A proline on an exposed strand sits in the middle of this site on the ChrR cupin-like domain protein from Burkholderiaceae, with the starting nanobody's framework and binding loops gathered around it. Nothing here is measured in a lab: the structures are computed, and each effect is judged by how a structure prediction model rates the interface.

The target: MTHKDIAIHEANAGRRLHTIEEHAWAPMLIEGTRHPGFWIIPIVDDESGAWTSYWMRLDAGAKSLFHTHASTELLFVMDGIYTDQDGTDFSPRQAVTYPAGTSHWSHSREGCTVLVVTNAESTL

The starting nanobody: EVQLVESGGGLVQAGGSLRLFCAASGFKVSEKAIAWLRQAPGKRREWVALIDLDDETVYADSVKDRFTISRDNAKNTVSLQMNSLKPEDTAIYFCARWSLTIALLWGQGTQVTVSS

A model of the two together, with the target as the first chain:
């Protein structure tokens, strides 16, 4: 067997680099209305995809609405502290998963940046 | 059929003004959050301005105090007033219905070119 017998799919074909850029933070909406203190940068937003992912930033003091996770949600803390309604803090390098059907609200006293991954849900 | 059509683009000298229009058909602009985005050559599309269902407006830092988004429900349009234009504002400008993760409906865009 020679090195030429192995077909290699170039990793750079179709890859996309996603970097947090301060000018790219866009307002997060909930059902068409501005969600104050919440900002997103989309990563995967393909309508044909089975999942979605975005960077999310919470301003200091931001609080979410009470909400139910329609699908399993993974949240990874990049920076700052993400605090759940029961007072549990999640720190950088921690990941939390929320099973579909669970409900809560969350907040960040000093602000935070997180990565969110969940299944795509059609609303249109 | 559901459509968004942008107009009002053109060539303008730095410091000048333009007003862009986004005409909607097939839905009411009063019932959707609408955003303006732009794409400069070789760059990713970026949001510029947004007006939500409560008429709350939000602007990207690069255009704050220079651009104004507004909604005209009677004409079923959204507009973007652009003042104090800079060469860095040169881009194709799009309007879109805006949702949680992505803009879900795009127009064809209108070119704005700001010469120094």
């Amino acid at each position: 067997m020679t090195h030429k017998d192995i077909a290699i799919h170039e990793a750079n074909a179709g890859r996309r680099l996603h970097t947090i850029e301060e000018h790219a933070w866009a307002p997060m909406l909930i059902e068409g209305t501005r969600h104050p203190g919440f900002w997103i940068i989309p990563i995967v937003d393909d309508e044909s995809g089975a999942w979605t992912s975005y960077w999310m930033r919470l301003d200091a003091g931001a609080k979410s609405l009470f909400h139910t996770h329609a699908s399993t949600e993974l949240l990874f803390v990049m920076d700052g502290i993400y605090t759940d309604q029961d007072g549990t803090d999640f720190s950088p390098r921690q990941a939390v998963t929320y099973p579909a059907g669970t409900s809560h609200w969350s907040h960040s006293r000093e602000g935070c940046t997180v990565l969110v991954v969940t299944n795509a849900e059609s609303t249109l | 059929e559901v459509q968004l059509v942008e107009s009002g683009g053109g060539l303008v000298q730095a410091g000048g003004s333009l007003r862009l229009f986004c005409a909607a058909s097939g839905f009411k602009v009063s019932e959707k959050a609408i955003a303006w985005l732009r794409q400069a050559p070789g760059k990713r599309r970026e949001w510029v301005a947004l007006i939500d269902l409560d008429d709350e407006t939000v602007y990207a830092d690069s255009v704050k105090d220079r651009f104004t988004i507004s909604r005209d429900n009677a004409k079923n349009t959204v507009s973007l007033q652009m003042n104090s234009l800079k060469p860095e504002d040169t881009a194709i400008y799009f309007c879109a219905r805006w949702s949680l993760t992505i803009a879900l409906l795009w127009g064809q865009g209108t070119q704005v070119t700001v010469s120094s």

Numbering runs sequentially along each chain, without an antibody scheme. That proline is target P27, touched by binder W47, L50 and V58. The binder's CDR2 meets the target loop from G32 to R34, while its CDR3 reaches across target M28 and L29 toward D45, T52 and Y54. Swaps always name binder residues, and each variant is built on and compared with the best design so far.

What does A33G/V58Q/I102L do, when binder A33 rests on target G32, V58 on P27 and R34, and I102 on D45? It is predicted to be beneficial and is carried forward. G33 only grazes target L29 and G32, Q58 stays against P27, and L102 has no steady partner. Binder R44 gains a hydrogen bond to target H18, but the contacts offer no clear explanation for the gain.

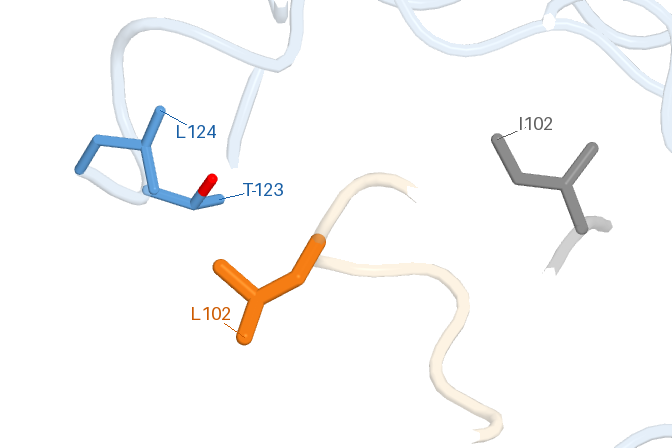
I102L near target T123 and L124, with the old side chain gray, the new one orange and target residues blue. Dashes in these pictures mark polar contacts in a single prediction; only those that persist from model to model count as bonds in the text.

Binder T101 now has no steady contact, so what comes of T101Y? The swap is predicted to be neutral, and threonine stays. The tyrosine lies against target E121, while binder R44 loses its bond to H18. Reaching a partner is evidently not enough in this setting.

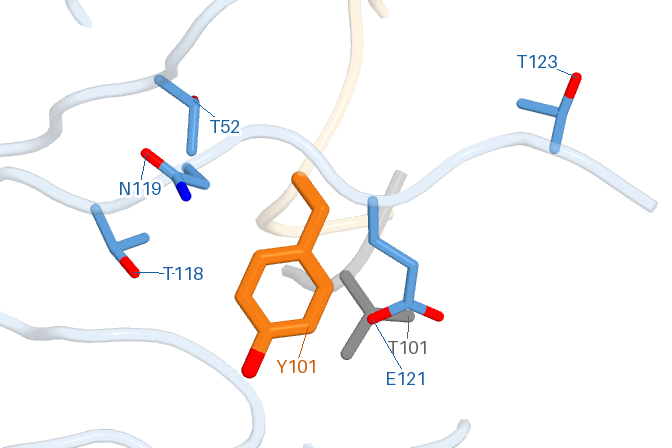
T101Y with target T52, T118, N119, E121 and T123.

How does D52M/L53S/L102P/L104Y fare? Binder D52 touches target L29 and T33 and hydrogen-bonds to the R34 backbone, L53 pairs backbones with G32, L102 is free, and L104 skims E47. The result is a large predicted loss. The pose shifts, and although S53 holds G32 and Y104 finds P42, M52 lacks the bond to R34. That missing bond, or a proline stiffening CDR3, may contribute, but the swaps cannot be separated.

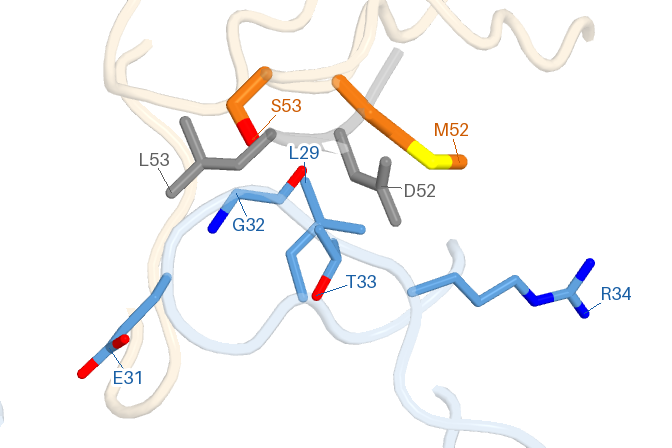
D52M and L53S beside target L29 and E31 through R34.

What about L53I/W98Y/T101Y/L102F? Binder L53 holds target G32, W98 covers A26, L29 and I40 and bonds to the P27 backbone, and T101 and L102 lack steady partners. This set is predicted to boost binding and becomes the best design so far. I53 and Y98 preserve the backbone bonds. Y101 now lies on target M28, I30 and Y54 and pairs backbones with L29, while F102 spreads over I40, P42, D45, T52 and Y54. Since T101Y alone was neutral, the tyrosine probably depends on its new neighbors to reach this largely hydrophobic surface.

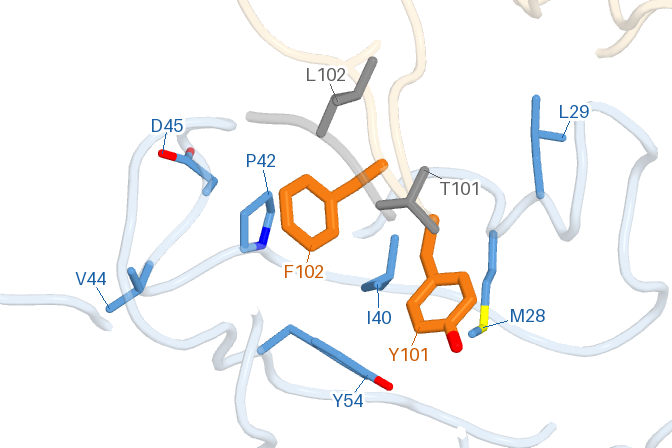
T101Y and L102F among target M28, L29, I40, P42, D45 and Y54.

Binder L100 only brushes target L29, E31 and T123, so how does L100G turn out? It is predicted to be advantageous and is kept. The glycine makes just a glancing contact with L29, so new packing does not explain the gain. Glycine's backbone freedom may help CDR3 seat the rings that follow it.

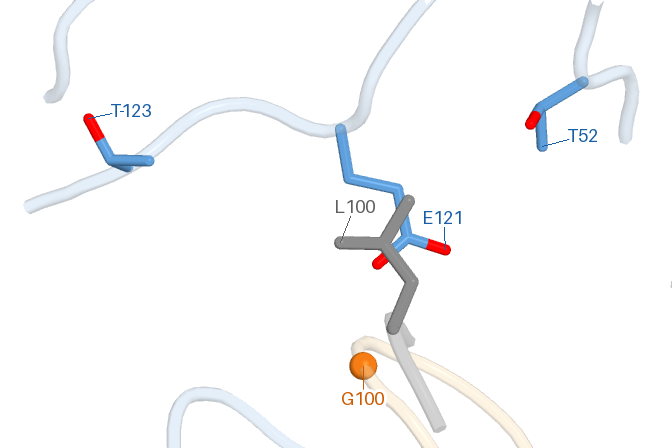
L100G near target T52, E121 and T123.

And the same move at F102G, where the ring covers target I40, P42, D45, T52 and Y54? This is predicted to diminish binding sharply. G102 hardly reaches I40 and P42, and binder Y101 loses target M28. The phenylalanine seems to bury a nonpolar patch that glycine leaves uncovered.

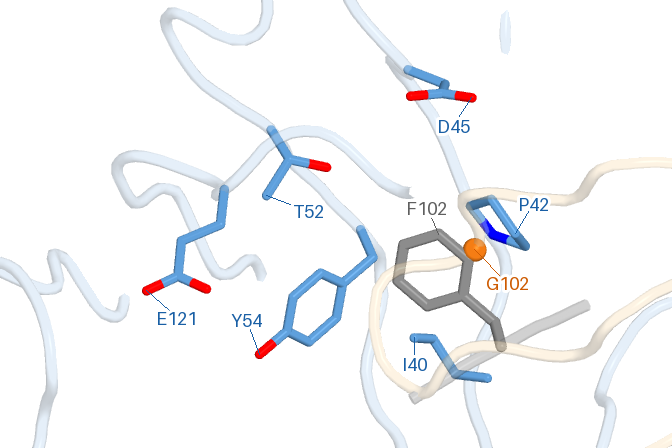
F102G with target I40, P42, D45, T52 and Y54.

Binder L50 sits against target P27 and L29, so what follows from L50K? The swap is predicted to be severely damaging, and the model cannot place the binder with confidence. A likely reason is the cost of burying a charge against two nonpolar side chains.

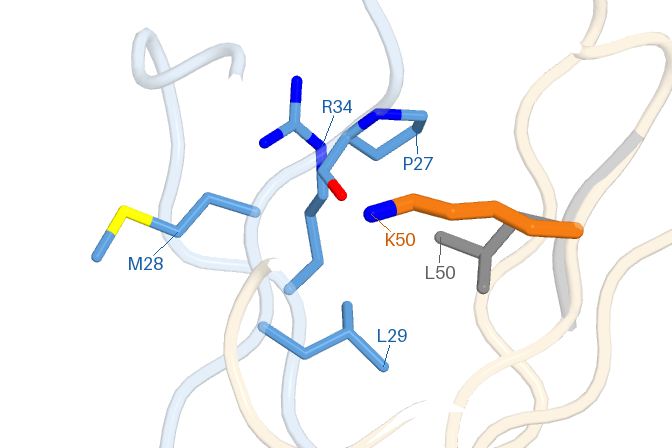
L50K near target P27, M28, L29 and R34.

What if the leucine on target P27 and L29 becomes aromatic instead, as in L50F? That gives a predicted loss, though a milder one. F50 retains both partners and also reaches target R34. Together with the lysine result, this suggests a spot that wants a hydrophobic side chain of about leucine's size and shape.

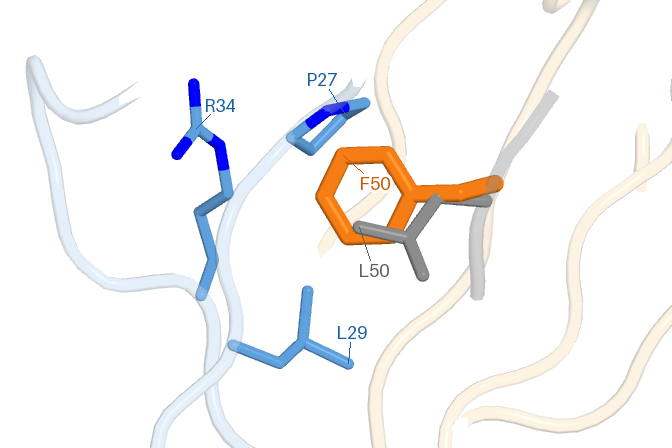
L50F against target P27, L29 and R34.

Binder L104 now leans on target D45, so what does L104K bring? It brings a predicted gain and joins the best design so far. Lysine still lies against D45 and adds salt bridges to both D45 and E121. Unlike position 50, this one faces acidic side chains, which probably reward a positive charge.

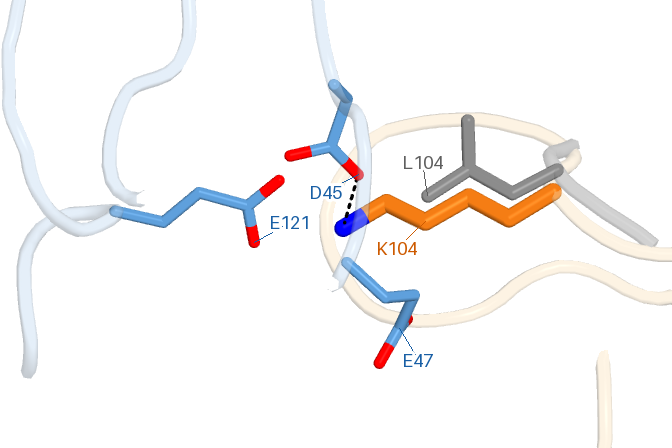
L104K near target D45, E47 and E121.

Where does I34M/E56D/Y101L/A103P lead? Binder I34, E56 and A103 have no steady partners, whereas Y101 touches target M28, I30, I40, Y54 and E121 and bonds to L29, E121 and S122. The variant is predicted to be deleterious. L101 keeps M28, I40, Y54 and the backbone pairing with L29, but gives up I30, E121 and S122, and the other new residues touch little or nothing. Losing tyrosine's reach and hydroxyl is a plausible cause, though it is not isolated.

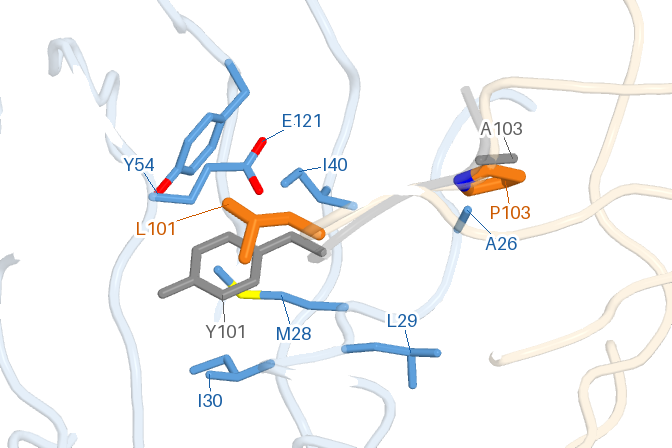
Y101L and A103P with target A26, M28, L29, I30, I40, Y54 and E121.

What happens with D52H/D54Y/Y101D, given that binder D52 holds target T33 and the R34 backbone, D54 hydrogen-bonds to T33, and Y101 spans the surface from M28 to S122? A steep loss is predicted, with no reliable placement of the binder. Both loops lose contact residues at once, and an aspartate at 101 would likely face hydrophobic side chains and the like charge of target E121.

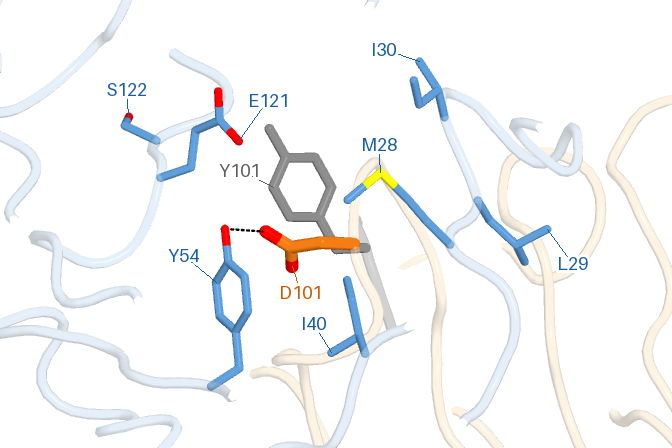
Y101D among target M28, L29, I30, I40, Y54, E121 and S122.

How about D52Q/I53N/G100R, where binder D52 bonds to target R34, I53 pairs with G32, and G100 skims L29 and E121? These swaps are predicted to diminish binding greatly. Q52 keeps the bond to the R34 backbone, but N53 loses the pairing with G32, binder D54 lets go of T33, and R100 finds no firm partner. A loosened CDR2 and the loss of glycine could each be responsible.

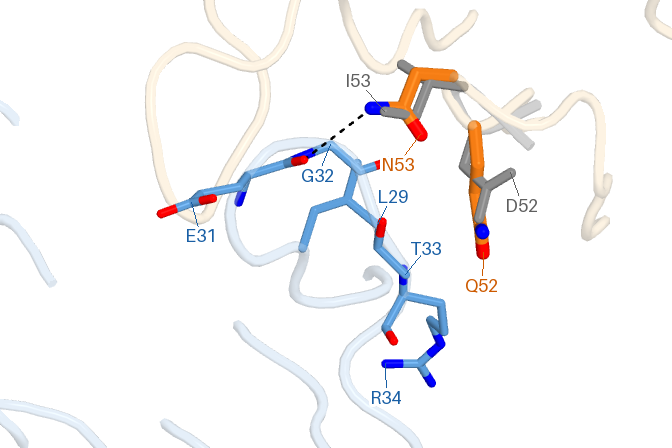
D52Q and I53N beside target L29 and E31 through R34.

What is the effect of G33W/Q58Y/S99H/Y101K? Binder G33 and S99 graze target L29 and E121 respectively, Q58 bonds to R34 and rests on W39, and Y101 makes its broad contact around M28 and Y54. The combination is predicted to be highly deleterious, leaving the binding pose uncertain. Tryptophan may not fit where glycine did, and lysine may replace the tyrosine ring poorly, but no single swap can be blamed.

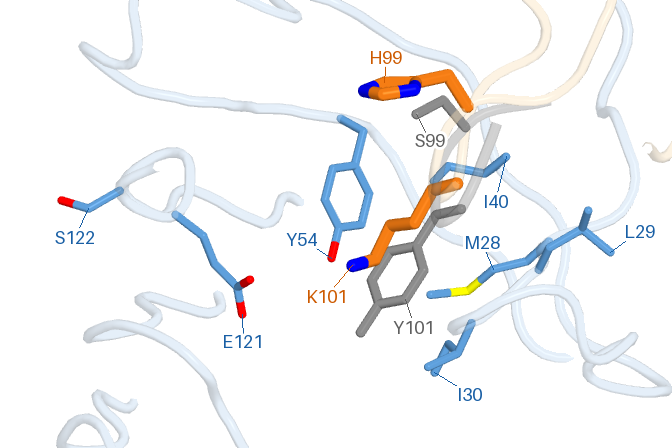
Y101K and S99H near target M28, L29, I30, I40, Y54, E121 and S122.

Binder G100 has only light contact with target L29 and E121, so how does G100V compare? It is predicted to be very damaging. Valine does settle against target M28, but binder Y101 loses I40, and framework residues E46 and W47 lose H23 and W39. Branching next to the backbone may distort the loop, which would fit glycine ranking above both valine and leucine.

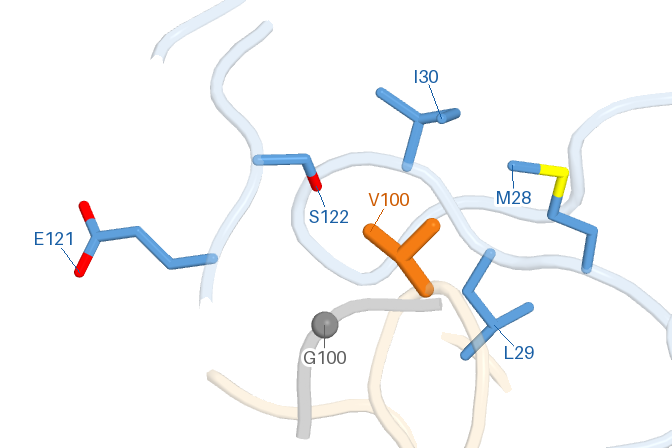
G100V with target M28, L29, I30, E121 and S122.

What becomes of D52E/F102D/K104P, with binder D52 on target T33 and R34, F102 on I40, P42 and D45, and K104 bridging D45 and E121? The predicted loss is large, and no trustworthy pose emerges. Among other changes, the variant puts an acid near target D45 and removes the lysine that offset that charge, so repulsion is a reasonable suspect.

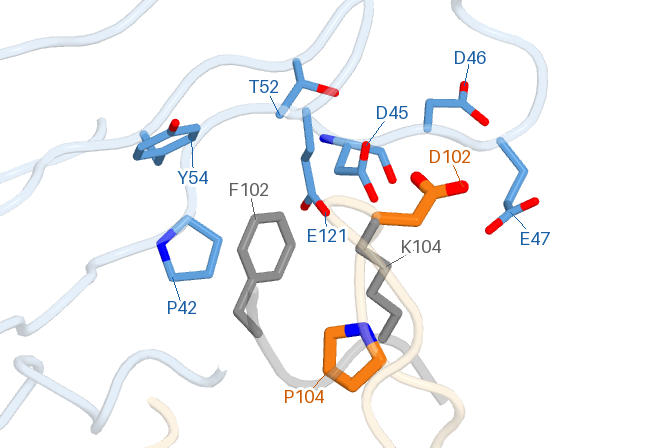
F102D and K104P near target P42, D45, E47, Y54 and E121.

What does D52H do alone, replacing the residue that rests on target T33 and bonds to the R34 backbone? It is predicted to diminish binding. Histidine touches L29, T33 and R34 but lacks the backbone bond, and binder D54 loses its bond to T33. The short aspartate appears to organize this polar contact in a way that extra packing cannot replace.

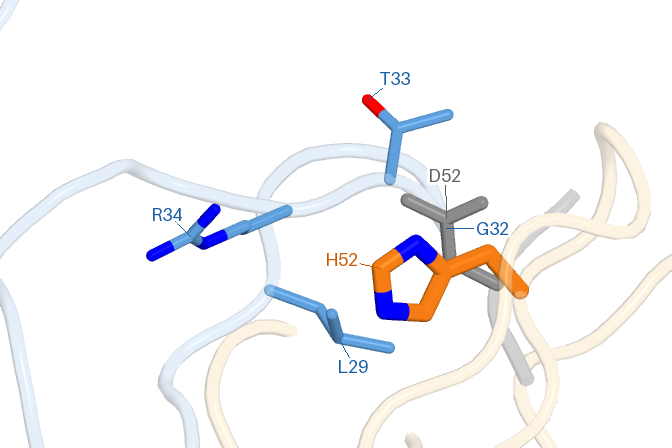
D52H against target L29, G32, T33 and R34.

And the modest size changes of G33A/D52N/G100T, where both binder glycines graze target L29 and D52 holds T33 and R34? They are predicted to be strongly deleterious. A33 and T100 make only faint contacts, N52 no longer bonds to R34, and binder D54 again loses T33. This agrees with the single swaps at 52 and 100, without showing which matters more here.

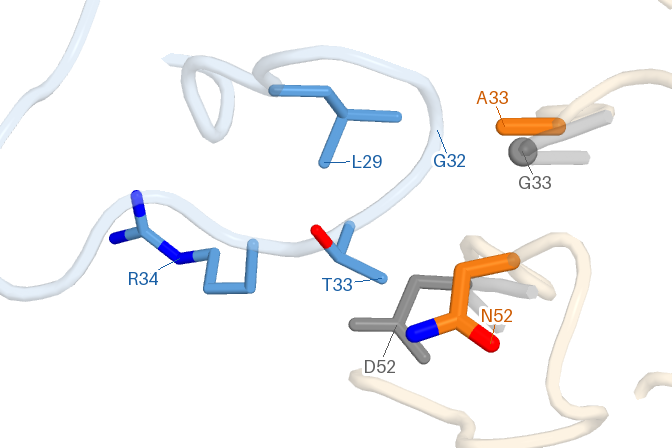
D52N and G33A beside target L29, G32, T33 and R34.

What does F102L do to the contact with target I40, P42 and D45? A loss is predicted, smaller than the one for glycine. Leucine keeps I40 and P42 but no longer reaches D45. The order of phenylalanine, leucine and glycine suggests that covering more of this patch helps.

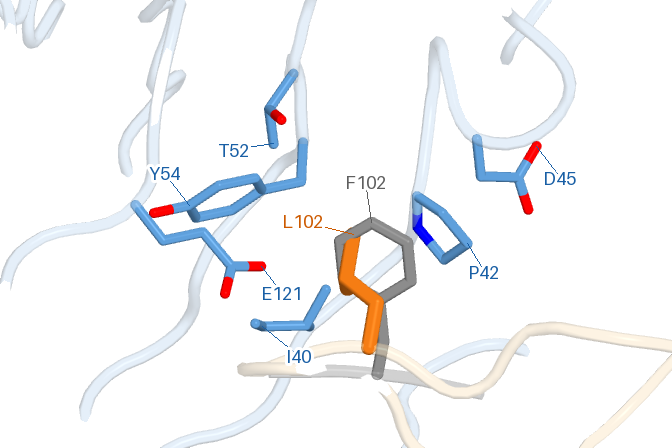
F102L with target I40, P42, D45, T52 and Y54.

The best design overall is therefore the one that added L104K, carrying A33G/L53I/V58Q/W98Y/L100G/T101Y/I102F/L104K relative to the start. Its interface is confidently modelled, and it is predicted to bind far better than the starting nanobody.

Its sequence: EVQLVESGGGLVQAGGSLRLFCAASGFKVSEKGIAWLRQAPGKRREWVALIDIDDETQYADSVKDRFTISRDNAKNTVSLQMNSLKPEDTAIYFCARYSGYFAKLWGQGTQVTVSS

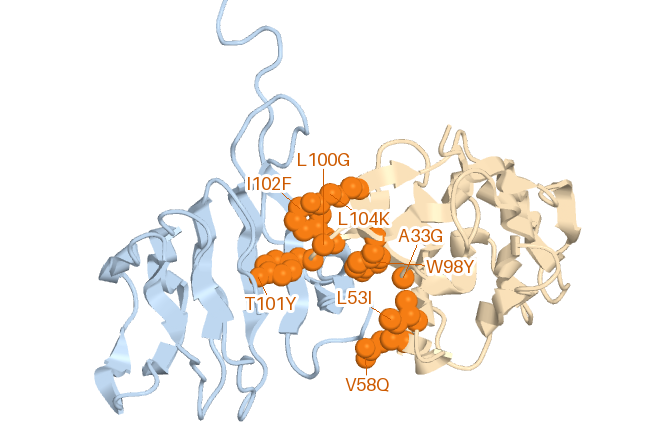
The final complex, with the target pale blue, the binder pale orange and side chains that differ from the start as orange spheres.

For this target, the predictions favor a CDR3 with aromatic rings over the hydrophobic surface: tyrosine at binder 101 across target M28, I30, I40 and Y54, and phenylalanine at 102 on I40 and P42. They favor glycine just before these at 100, and lysine at 104 between target D45 and E121. Binder W47, L50 and Y98 cover the strand around target P27 and L29, with leucine preferred at 50. In CDR2, they favor aspartate at 52, within a network that links binder 52, 53, 54 and 58 to target G32, T33 and R34. They disfavor a charge or a ring at 50, side chains at 100, a smaller residue at 102, and changes that break the hydrogen bonds to that target loop.